A nanobody against an archaeal PqqD family protein, change by change

The target is a PqqD family protein from Archaea, and the sequence used here may be one domain of it. PqqD proteins are best known as small peptide-binding partners in the biosynthesis of the redox cofactor PQQ. The binder is a nanobody, a single antibody domain that usually meets its target through three loops, CDR1, CDR2 and CDR3. All structures and outcomes below were computed by a structure prediction model; no assay has measured any of them.

Target sequence: MCDLMNLIELENHPLARAVPLKMPVEFYVDGEIGPHPSLPEVTGKIVTIVIEKKFNKFERVLAKIFRAPPHLKRVLDHKNSLLWELIDGDRDFLSICRYMDQTYNEDVAPVGQRVAMGLKTFERLRLIRIYYREEE

Starting nanobody sequence: QVQLQESGGGLVQAGGSLRLSCAASGSISSDDSMGWYRQAPGKQREFVAISFDGYIWYAGSVKGRFTISRDNAKNTVYLQMNSLEPEDTAVYYCNVLTESDSYWGQGTQVTVSA

In silico complex, binder last:
């Protein structure tokens, strides 16, 4: 197992003090239940995030003509669905890494980088904000 | 399937420099993470530097001294190590993290003498 090695390395990671918080985006869960920890807010299901399209004037005209929906759906895989469900505005980066490692073990190794990639992708898409706790 | 080959390690005096290279065979995209970890004798493997989609992270102990760079045309990541200290002595491992898998090189020894 790589959990202790990965977690110790994460003390020096730029996200070591990070606490992710979901933005007010629409999402829902359904589908097959995958591996997940026993936490009341975590279902282990597939997360689908609903993202509003930003049409320019030309695209807006075309969307009305073709009745195109104003939203895109981003269906997450099981690992990113679990990552999404672990984001509660209170759980920090290291705690998220521990749950991911305990659940998926070798499938998320090195867990720190896997989680960091997921969080940075969510941040780039404006699905989360990342706050940093004060150092003690 | 990705195979990694590190090179560029060796013996250097404190204050010196080395450049490590890691060439990947197989399909690597710019969205894949490429980076370096190291393991000193009797210690756990630790994070050194990572390059992912234009983002770069360094361990605090190497920031300002080490520089990671990548040549996507050659599927190669580099670690330029300057101002080397004896505490940098370790086996340096290349890592590639794809959407589904993690790949490690065999490691290259870096030894920094006082």
């Amino acid at each position: 197992m790589c959990d202790l090695m990965n977690l110790i390395e994460l003390e020096n990671h730029p996200l070591a003090r990070a606490v992710p918080l979901k933005m007010p985006v629409e999402f829902y869960v359904d589908g097959e239940i995958g591996p997940h920890p026993s936490l009341p807010e975590v279902t282990g299901k597939i997360v689908t995030i609903v993202i509003e399209k930003k049409f320019n004037k030309f695209e807006r005209v075309l969307a009305k003509i073709f009745r195109a929906p104003p939203h895109l759906k981003r269906v997450l895989d099981h690992k990113n669905s679990l990552l999404w469900e672990l984001i509660d505005g209170d759980r920090d980066f290291l705690s998220i890494c521990r749950y991911m490692d305990q659940t998926y073990n070798e499938d998320v190794a090195p867990v720190g980088q896997r989680v960091a990639m997921g969080l940075k992708t969510f941040e780039r898409l404006r699905l989360i904000r990342i706050y940093y706790r004060e150092e003690e | 399937q990705v195979q990694l080959q590190e090179s560029g390690g060796g013996l250097v005096q404190a204050g010196g420099s080395l450049r490590l290279s890691c060439a990947a065979s197989g399909s690597i995209s710019s969205d894949d993470s490429m980076g370096w970890y190291r393991q000193a004798p009797g210690k756990q493997r630790e994070f050194v530097a990572i390059s992912f989609d234009g983002y770069i992270w360094y361990a605090g102990s190497v920031k300002g001294r080490f520089t990671i760079s990548r040549d996507n045309a050659k599927n190669t990541v580099y670690l330029q190590m300057n101002s080397l200290e004896p505490e940098d002595t370790a086996v340096y491992y290349c890592n590639v993290l794809t959407e589904s898998d993690s790949y490690w090189g065999q490691g290259t020894q870096v030894t920094v003498s006082a």

Binder residues are numbered sequentially along this chain, not by an antibody numbering scheme. The site on the target is built mainly from helical residues, including Glu9, Leu10, Gln113, Arg114, Ala116, Met117, Lys120, Thr121 and Arg124, with His13, Pro14 and Pro110 contributed by loops. It therefore mixes nonpolar patches with a strongly basic edge. In the starting design, CDR2 residues Phe52 and Trp57 and CDR3 residue Leu97 supplied much of the nonpolar contact, while Ser33 in CDR1 hydrogen-bonded to the target's Gln113. Below, "the parent sequence" means the best design so far, beginning with the starting design.

Trial 1 combined three changes: serine in place of Phe52, isoleucine in place of Asp53, and lysine in place of Asp101. In the parent sequence, Phe52 packed against the target's Met117, while Asp53 and Asp101 only came near Arg124 and Arg114. The combination was predicted to impair binding severely, and the parent sequence stayed. The model gave no reliable placement for the new side chains. Losing the aromatic surface at position 52 may have contributed, but the trial cannot separate the three changes.

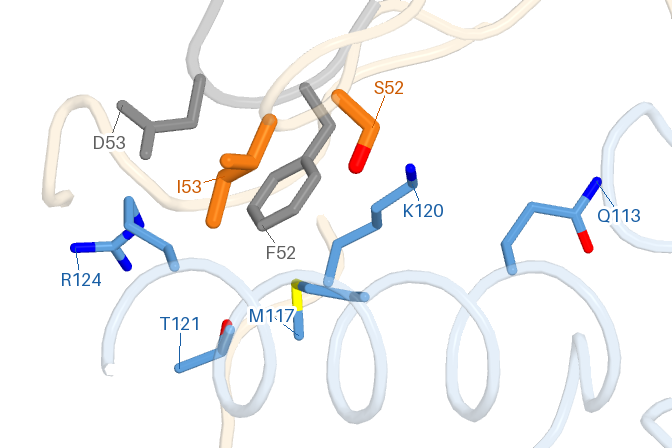
Serine in place of Phe52 and isoleucine in place of Asp53, near Met117 and Arg124 of the target; old side chains are gray, new ones orange and target residues blue. In every panel, a dashed line is a polar contact in that particular model; the text counts only contacts that most of the models share.

Trial 2 placed glutamate at Phe52, phenylalanine at Trp57 and valine at Ser102. Phe52 again faced Met117, Trp57 lay against the target's His13, Pro14 and Gln113, and the side chain of Ser102, in CDR3, hydrogen-bonded to the backbone of Ala109. Computed binding went down by a large margin, so nothing was carried forward. The variant's contacts could not be read with confidence. A charged glutamate probably suits the nonpolar surface of Met117 poorly, though the other two changes may share the blame.

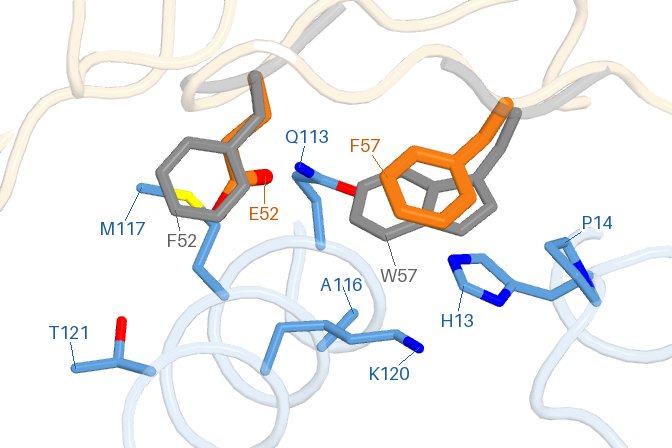
Phenylalanine in place of Trp57 and glutamate in place of Phe52, laid onto the parent's pose, near His13, Pro14, Gln113 and Met117 of the target.

Trial 3 made a single change, alanine in place of Asp53 in CDR2. The aspartate sat at the margin of the interface, with only slight contact to the target's Arg124. The change was computed to be unfavorable, and the parent sequence was kept. No dependable new contacts emerged, and so slight a contact does not explain the drop.

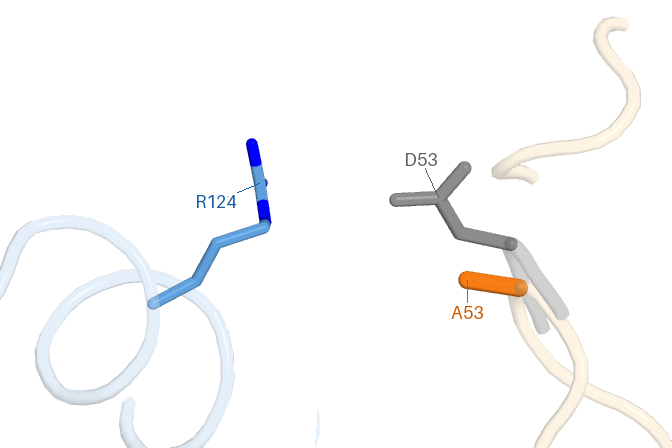
Alanine in place of Asp53, near Arg124 of the target.

Trial 4 put asparagine in place of Ser102, whose side chain held the hydrogen bond to the backbone of the target's Ala109. This was predicted to diminish binding, and the change was dropped. Where the asparagine would settle was uncertain. It is also polar and able to hydrogen-bond, so its larger size is the likelier difficulty.

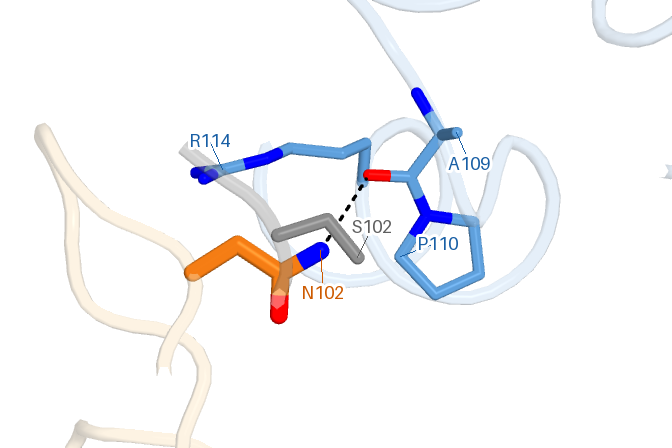
Asparagine in place of Ser102, near Ala109, Pro110 and Arg114 of the target.

Trial 5 introduced lysine at Phe52, glutamate at Asp53 and arginine at Leu97. Leu97, in CDR3, packed on the target's Gln113, Arg114 and Met117; Phe52 met Met117, and Asp53 lay loosely by Arg124. Together the changes were computed to be highly unfavorable, leaving the parent sequence in place. The model could not settle the new side chains. Arginine at position 97 would bring positive charge close to the target's Arg114, a plausible source of repulsion, but its share of the loss is unknown.

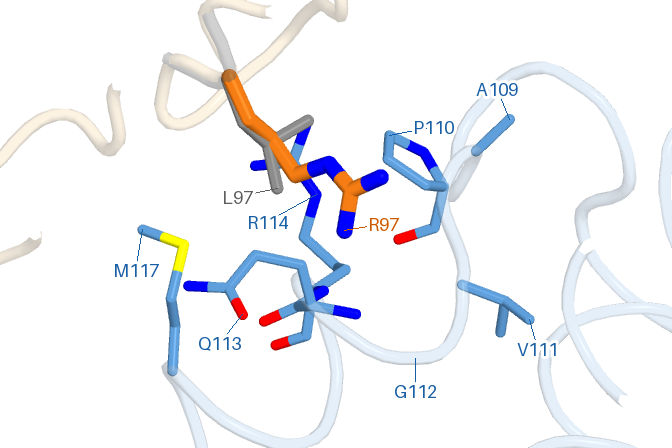
Arginine in place of Leu97, laid onto the parent's pose, near Gln113, Arg114 and Met117 of the target.

Trial 6 tested tyrosine in place of Trp57 alone. The tryptophan covered His13, Pro14 and Gln113 of the target. Computed binding fell sharply, and Trp57 was retained. The tyrosine had no trustworthy position to describe. It is aromatic too, but smaller, so it probably covers less of this surface.

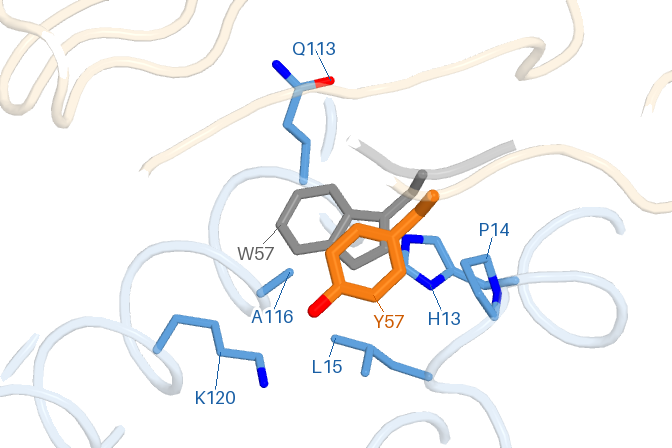
Tyrosine in place of Trp57, near His13, Pro14 and Gln113 of the target.

Trial 7 joined leucine in place of Asp31 in CDR1, leucine in place of Tyr55 in CDR2, and asparagine in place of Ser100 in CDR3. Asp31 only grazed the target's Met117, Tyr55 had no lasting contact, and Ser100 was merely close to Arg114. The set was predicted to improve binding clearly, and all three changes entered the new parent sequence. Leu31 now lay against Arg124 and Leu55 against Pro14, while Asn100 remained peripheral. Phe52 also reached Ala116 and Trp57 reached Leu10, although Tyr37 lost its contact with Pro110. The added nonpolar surface from the two leucines is a likely reason, but the changes were not tested separately.

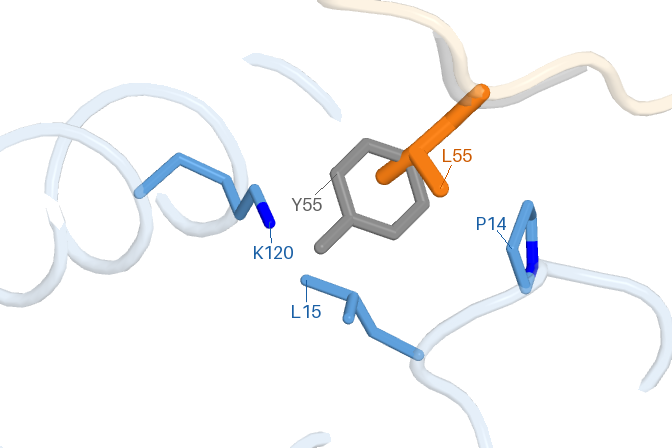
Leucine in place of Tyr55, with the old binder laid onto the new pose, near Pro14, Leu15 and Lys120 of the target.

Trial 8 returned to alanine in place of Asp53, now in the new parent sequence. Here the aspartate formed a salt bridge with the target's Arg124. The change was predicted to boost binding greatly, and it was carried forward. Ala53 packed on Lys120, Ser30 gained a hydrogen bond to Arg124, and Leu31 spread onto Lys120 and Thr121. Perhaps the smaller side chain let its neighbors settle more closely, which would offset the lost salt bridge. The same change had been unfavorable in the starting design, so its value appears to depend on the surrounding residues.

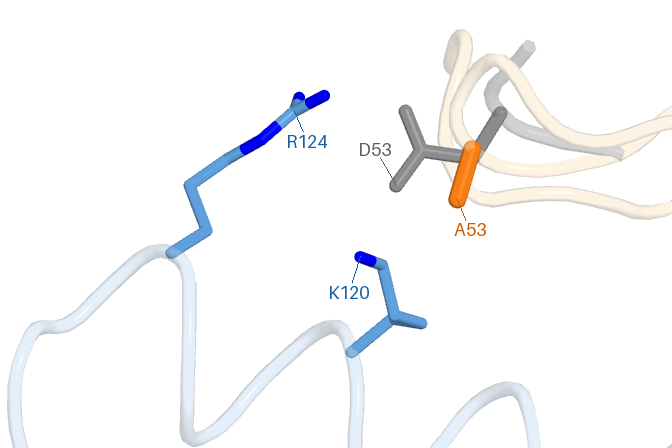
Alanine in place of Asp53, near Lys120 and Arg124 of the target.

Trial 9 restored aspartate at position 31, in place of Leu31, and added histidine in place of Ser33 and tyrosine in place of Phe52. Leu31 packed on Lys120, Thr121 and Arg124; Ser33 hydrogen-bonded to Gln113; Phe52 touched His13, Pro14, Gln113 and Ala116, all on the target. This combination was predicted to impair binding heavily, and the parent sequence stood. The resulting contacts were too uncertain to interpret. Aspartate gives up the nonpolar bulk of Leu31, which may have hurt, but no single change can be held responsible.

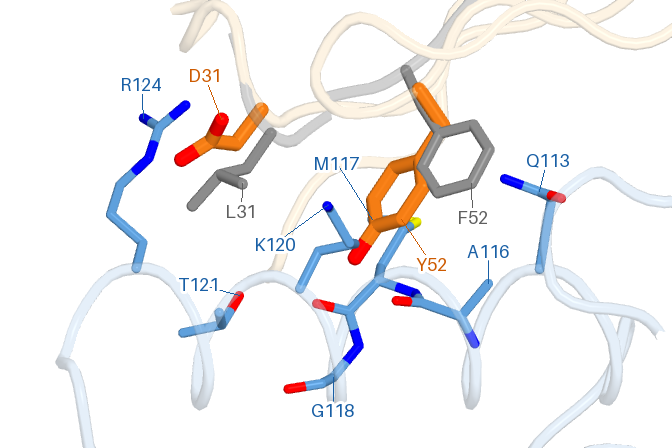
Tyrosine in place of Phe52 and aspartate in place of Leu31, laid onto the parent's pose, near Ala116, Met117, Lys120 and Arg124 of the target.

Trial 10 used aspartate in place of Ser30, phenylalanine in place of Leu31 and arginine in place of Glu99. Ser30 hydrogen-bonded to the target's Arg124, and Leu31 packed on Lys120, Thr121 and Arg124. In CDR3, Glu99 hydrogen-bonded to Asn80 and, through its backbone, to Arg114, though it also sat near the like-charged Asp77. Taken together, the changes were computed to be unfavorable and were not kept. Asp30 did form a salt bridge with Arg124, Phe31 kept all three of leucine's contacts, and Arg99 kept the backbone bond. The hydrogen bonds to Asn80 and from Ser33 to Gln113 disappeared, however, and those losses may have outweighed the new salt bridge.

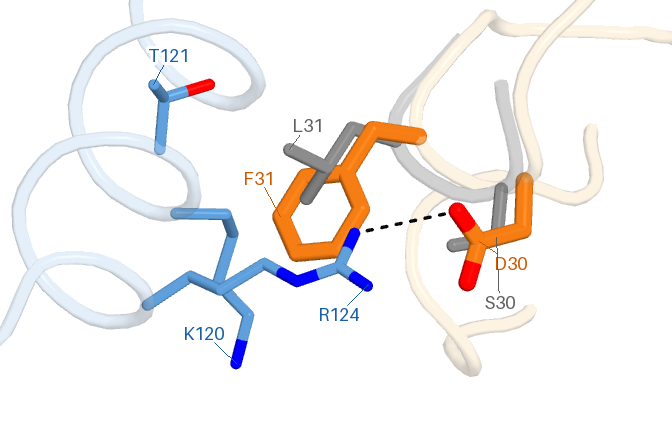
Phenylalanine in place of Leu31 and aspartate in place of Ser30, near Lys120, Thr121 and Arg124 of the target.

Trial 11 cut position 97 back to alanine in place of Leu97, which packed on the target's Pro110, Gln113, Arg114 and Met117. A large drop in computed binding followed, and the leucine stayed. The model was unsure how the variant would sit. Alanine is nonpolar but much smaller, so it probably leaves part of this surface uncovered.

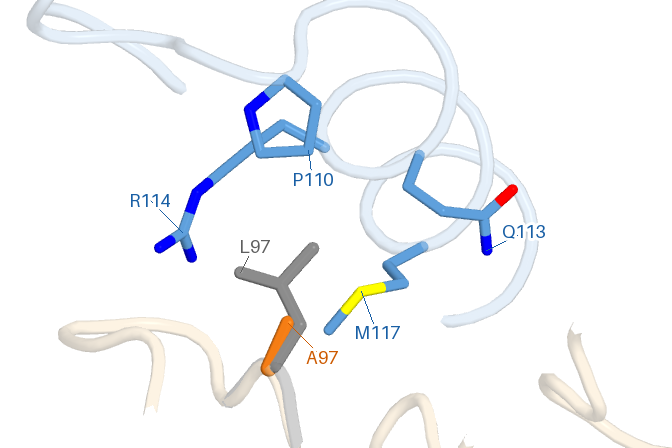
Alanine in place of Leu97, laid onto the parent's pose, near Pro110, Gln113, Arg114 and Met117 of the target.

Trial 12 exchanged one nonpolar residue for another, isoleucine in place of Leu55. The leucine rested on the target's Pro14 and Lys120. Despite the similarity, the change was predicted to diminish binding greatly, and it was rejected. Ile55 kept both contacts, Ser33 packed on Gln113 and Phe52 gained Met117. Against that, Leu31 lost Lys120, Phe52 lost His13, and the side chain of Trp57 lost its hydrogen bond to the backbone of Glu9. The different shape of isoleucine may have disturbed its neighbors, though these shifts do not fully explain so large a drop.

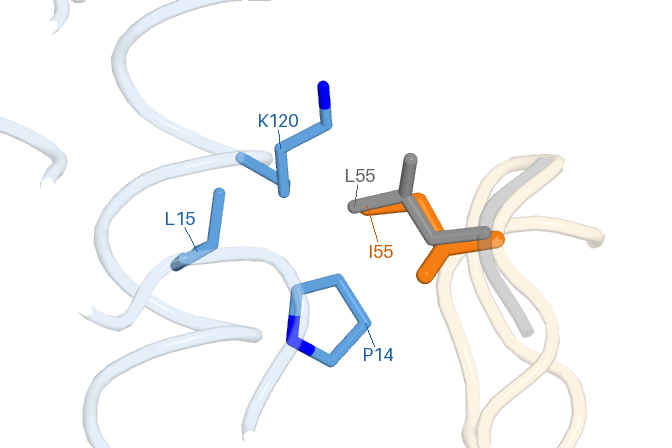
Isoleucine in place of Leu55, near Pro14, Leu15 and Lys120 of the target.

Trial 13 set arginine in place of Ser33, the CDR1 residue hydrogen-bonded to the target's Gln113. The change was computed to be strongly unfavorable, and the serine remained. No firm contacts could be assigned to the arginine. It is far larger than serine and carries a charge, so it probably fits poorly in this small space.

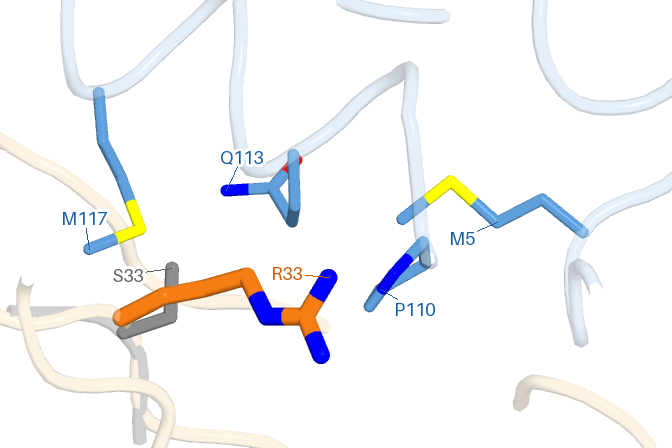
Arginine in place of Ser33, laid onto the parent's pose, near Met5, Pro110, Gln113 and Met117 of the target.

Trial 14 revisited position 97 with threonine in place of Leu97, which still packed on Pro110, Gln113, Arg114 and Met117 of the target. Binding was again predicted to suffer badly, and the parent sequence was unchanged. The threonine's placement was unclear. It is smaller and more polar than leucine, which probably makes it a weaker partner for this mostly nonpolar contact.

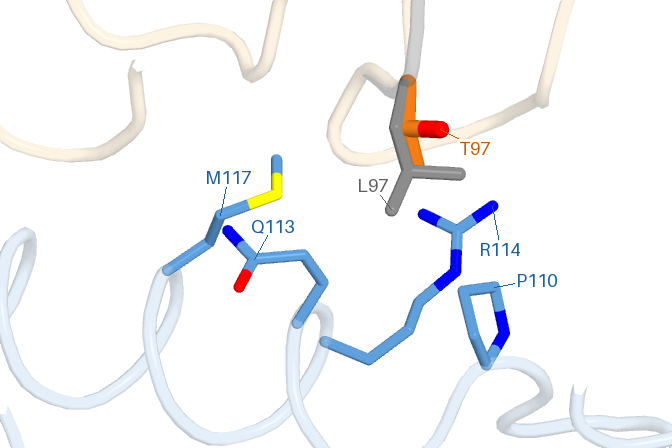
Threonine in place of Leu97, laid onto the parent's pose, near Pro110, Gln113, Arg114 and Met117 of the target.

Trial 15 placed histidine in place of Tyr58, at the end of CDR2, where the tyrosine came only marginally close to the target's Glu9. The change was predicted to improve binding plainly, and it joined the parent sequence. His58 was no closer to Glu9 than the tyrosine had been in any meaningful way. Elsewhere, Phe52 gained Met117 while Trp57 lost Gln113. These contacts do not account for the gain.

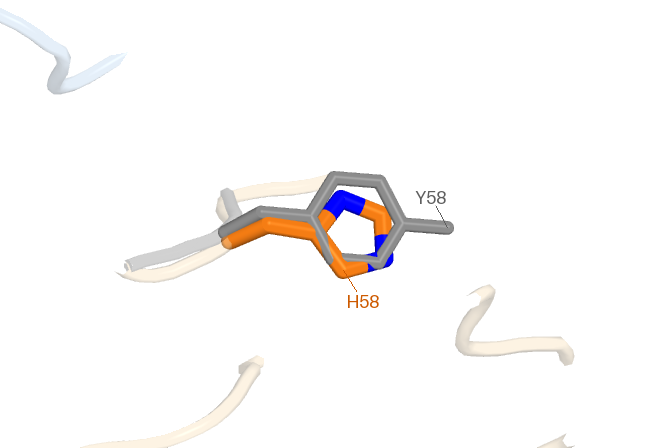
Histidine in place of Tyr58, with no target residue close enough to be drawn.

Trial 16 tried valine in place of Leu31, which packed on the target's Lys120, Thr121 and Arg124. Computed binding went down steeply, and the leucine was kept. The valine could not be placed with confidence. Being shorter, it probably reaches less of this surface.

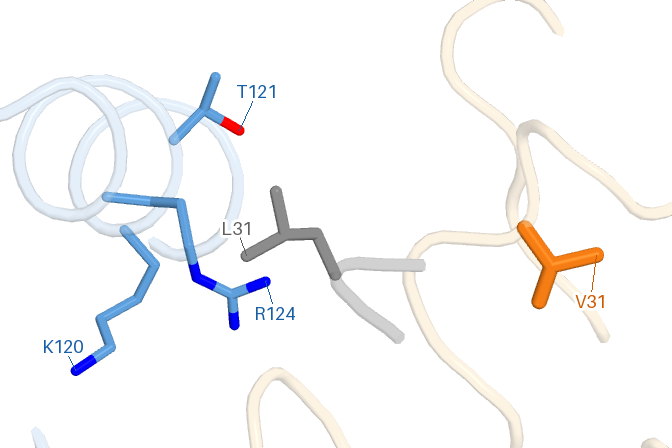
Valine in place of Leu31, laid onto the parent's pose, near Lys120, Thr121 and Arg124 of the target.

The best design overall was therefore the one from trial 15. It differed from the start by leucine in place of Asp31, alanine in place of Asp53, leucine in place of Tyr55, histidine in place of Tyr58 and asparagine in place of Ser100. Its binding was predicted to be far better than that of the starting design, with a confidently modelled interface.

Final nanobody sequence: QVQLQESGGGLVQAGGSLRLSCAASGSISSLDSMGWYRQAPGKQREFVAISFAGLIWHAGSVKGRFTISRDNAKNTVYLQMNSLEPEDTAVYYCNVLTENDSYWGQGTQVTVSA

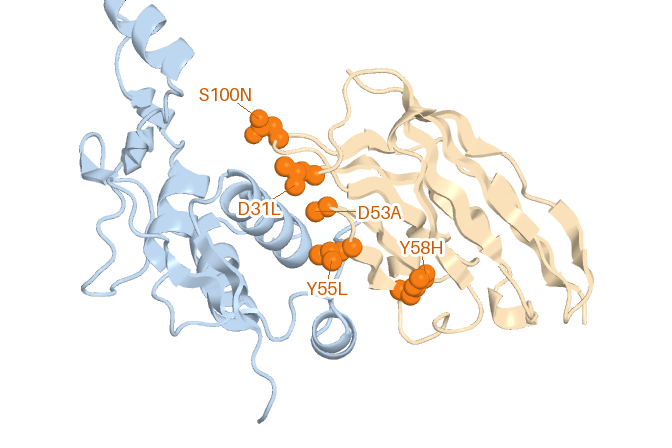
The whole final complex, with the target in pale blue, the binder in pale orange, and the side chains that differ from the start shown as orange spheres.

For this target, the predictions favor a binder with nonpolar side chains of the right size at a few key positions. Leu97 should cover Pro110, Gln113, Arg114 and Met117; alanine and threonine each fell far short there, and arginine failed as part of a combination. Trp57 suits Glu9, Leu10, His13 and Pro14, and tyrosine was no substitute. Phe52 belongs against His13, Gln113, Ala116 and Met117. Serine, glutamate, lysine and tyrosine all appeared there in losing combinations, so the case for phenylalanine is suggestive rather than isolated.

Along the basic edge, leucine at position 31 packed on Lys120, Thr121 and Arg124, and shortening it to valine was costly. Leucine at 55 was strongly preferred to isoleucine. Alanine at 53 was favored only once the leucines at 31 and 55 and the asparagine at 100 were present, so it should be judged in that setting.

Polar contacts matter as well. A small serine at 33 hydrogen-bonds to Gln113, and arginine there was poorly tolerated. Ser30 reaches Arg124, Glu99 reaches Asn80, and the backbones of Thr98, Glu99 and Asp101 all hydrogen-bond to Arg114. Serine at 102 was preferred to asparagine, though that was tested only in the starting design. Histidine at 58 helped for reasons the contacts do not show, and the separate effect of asparagine at 100 is unknown. What the predictions advise against is trimming Leu97 or Leu31, shrinking Trp57, or placing a bulky charged residue at 33.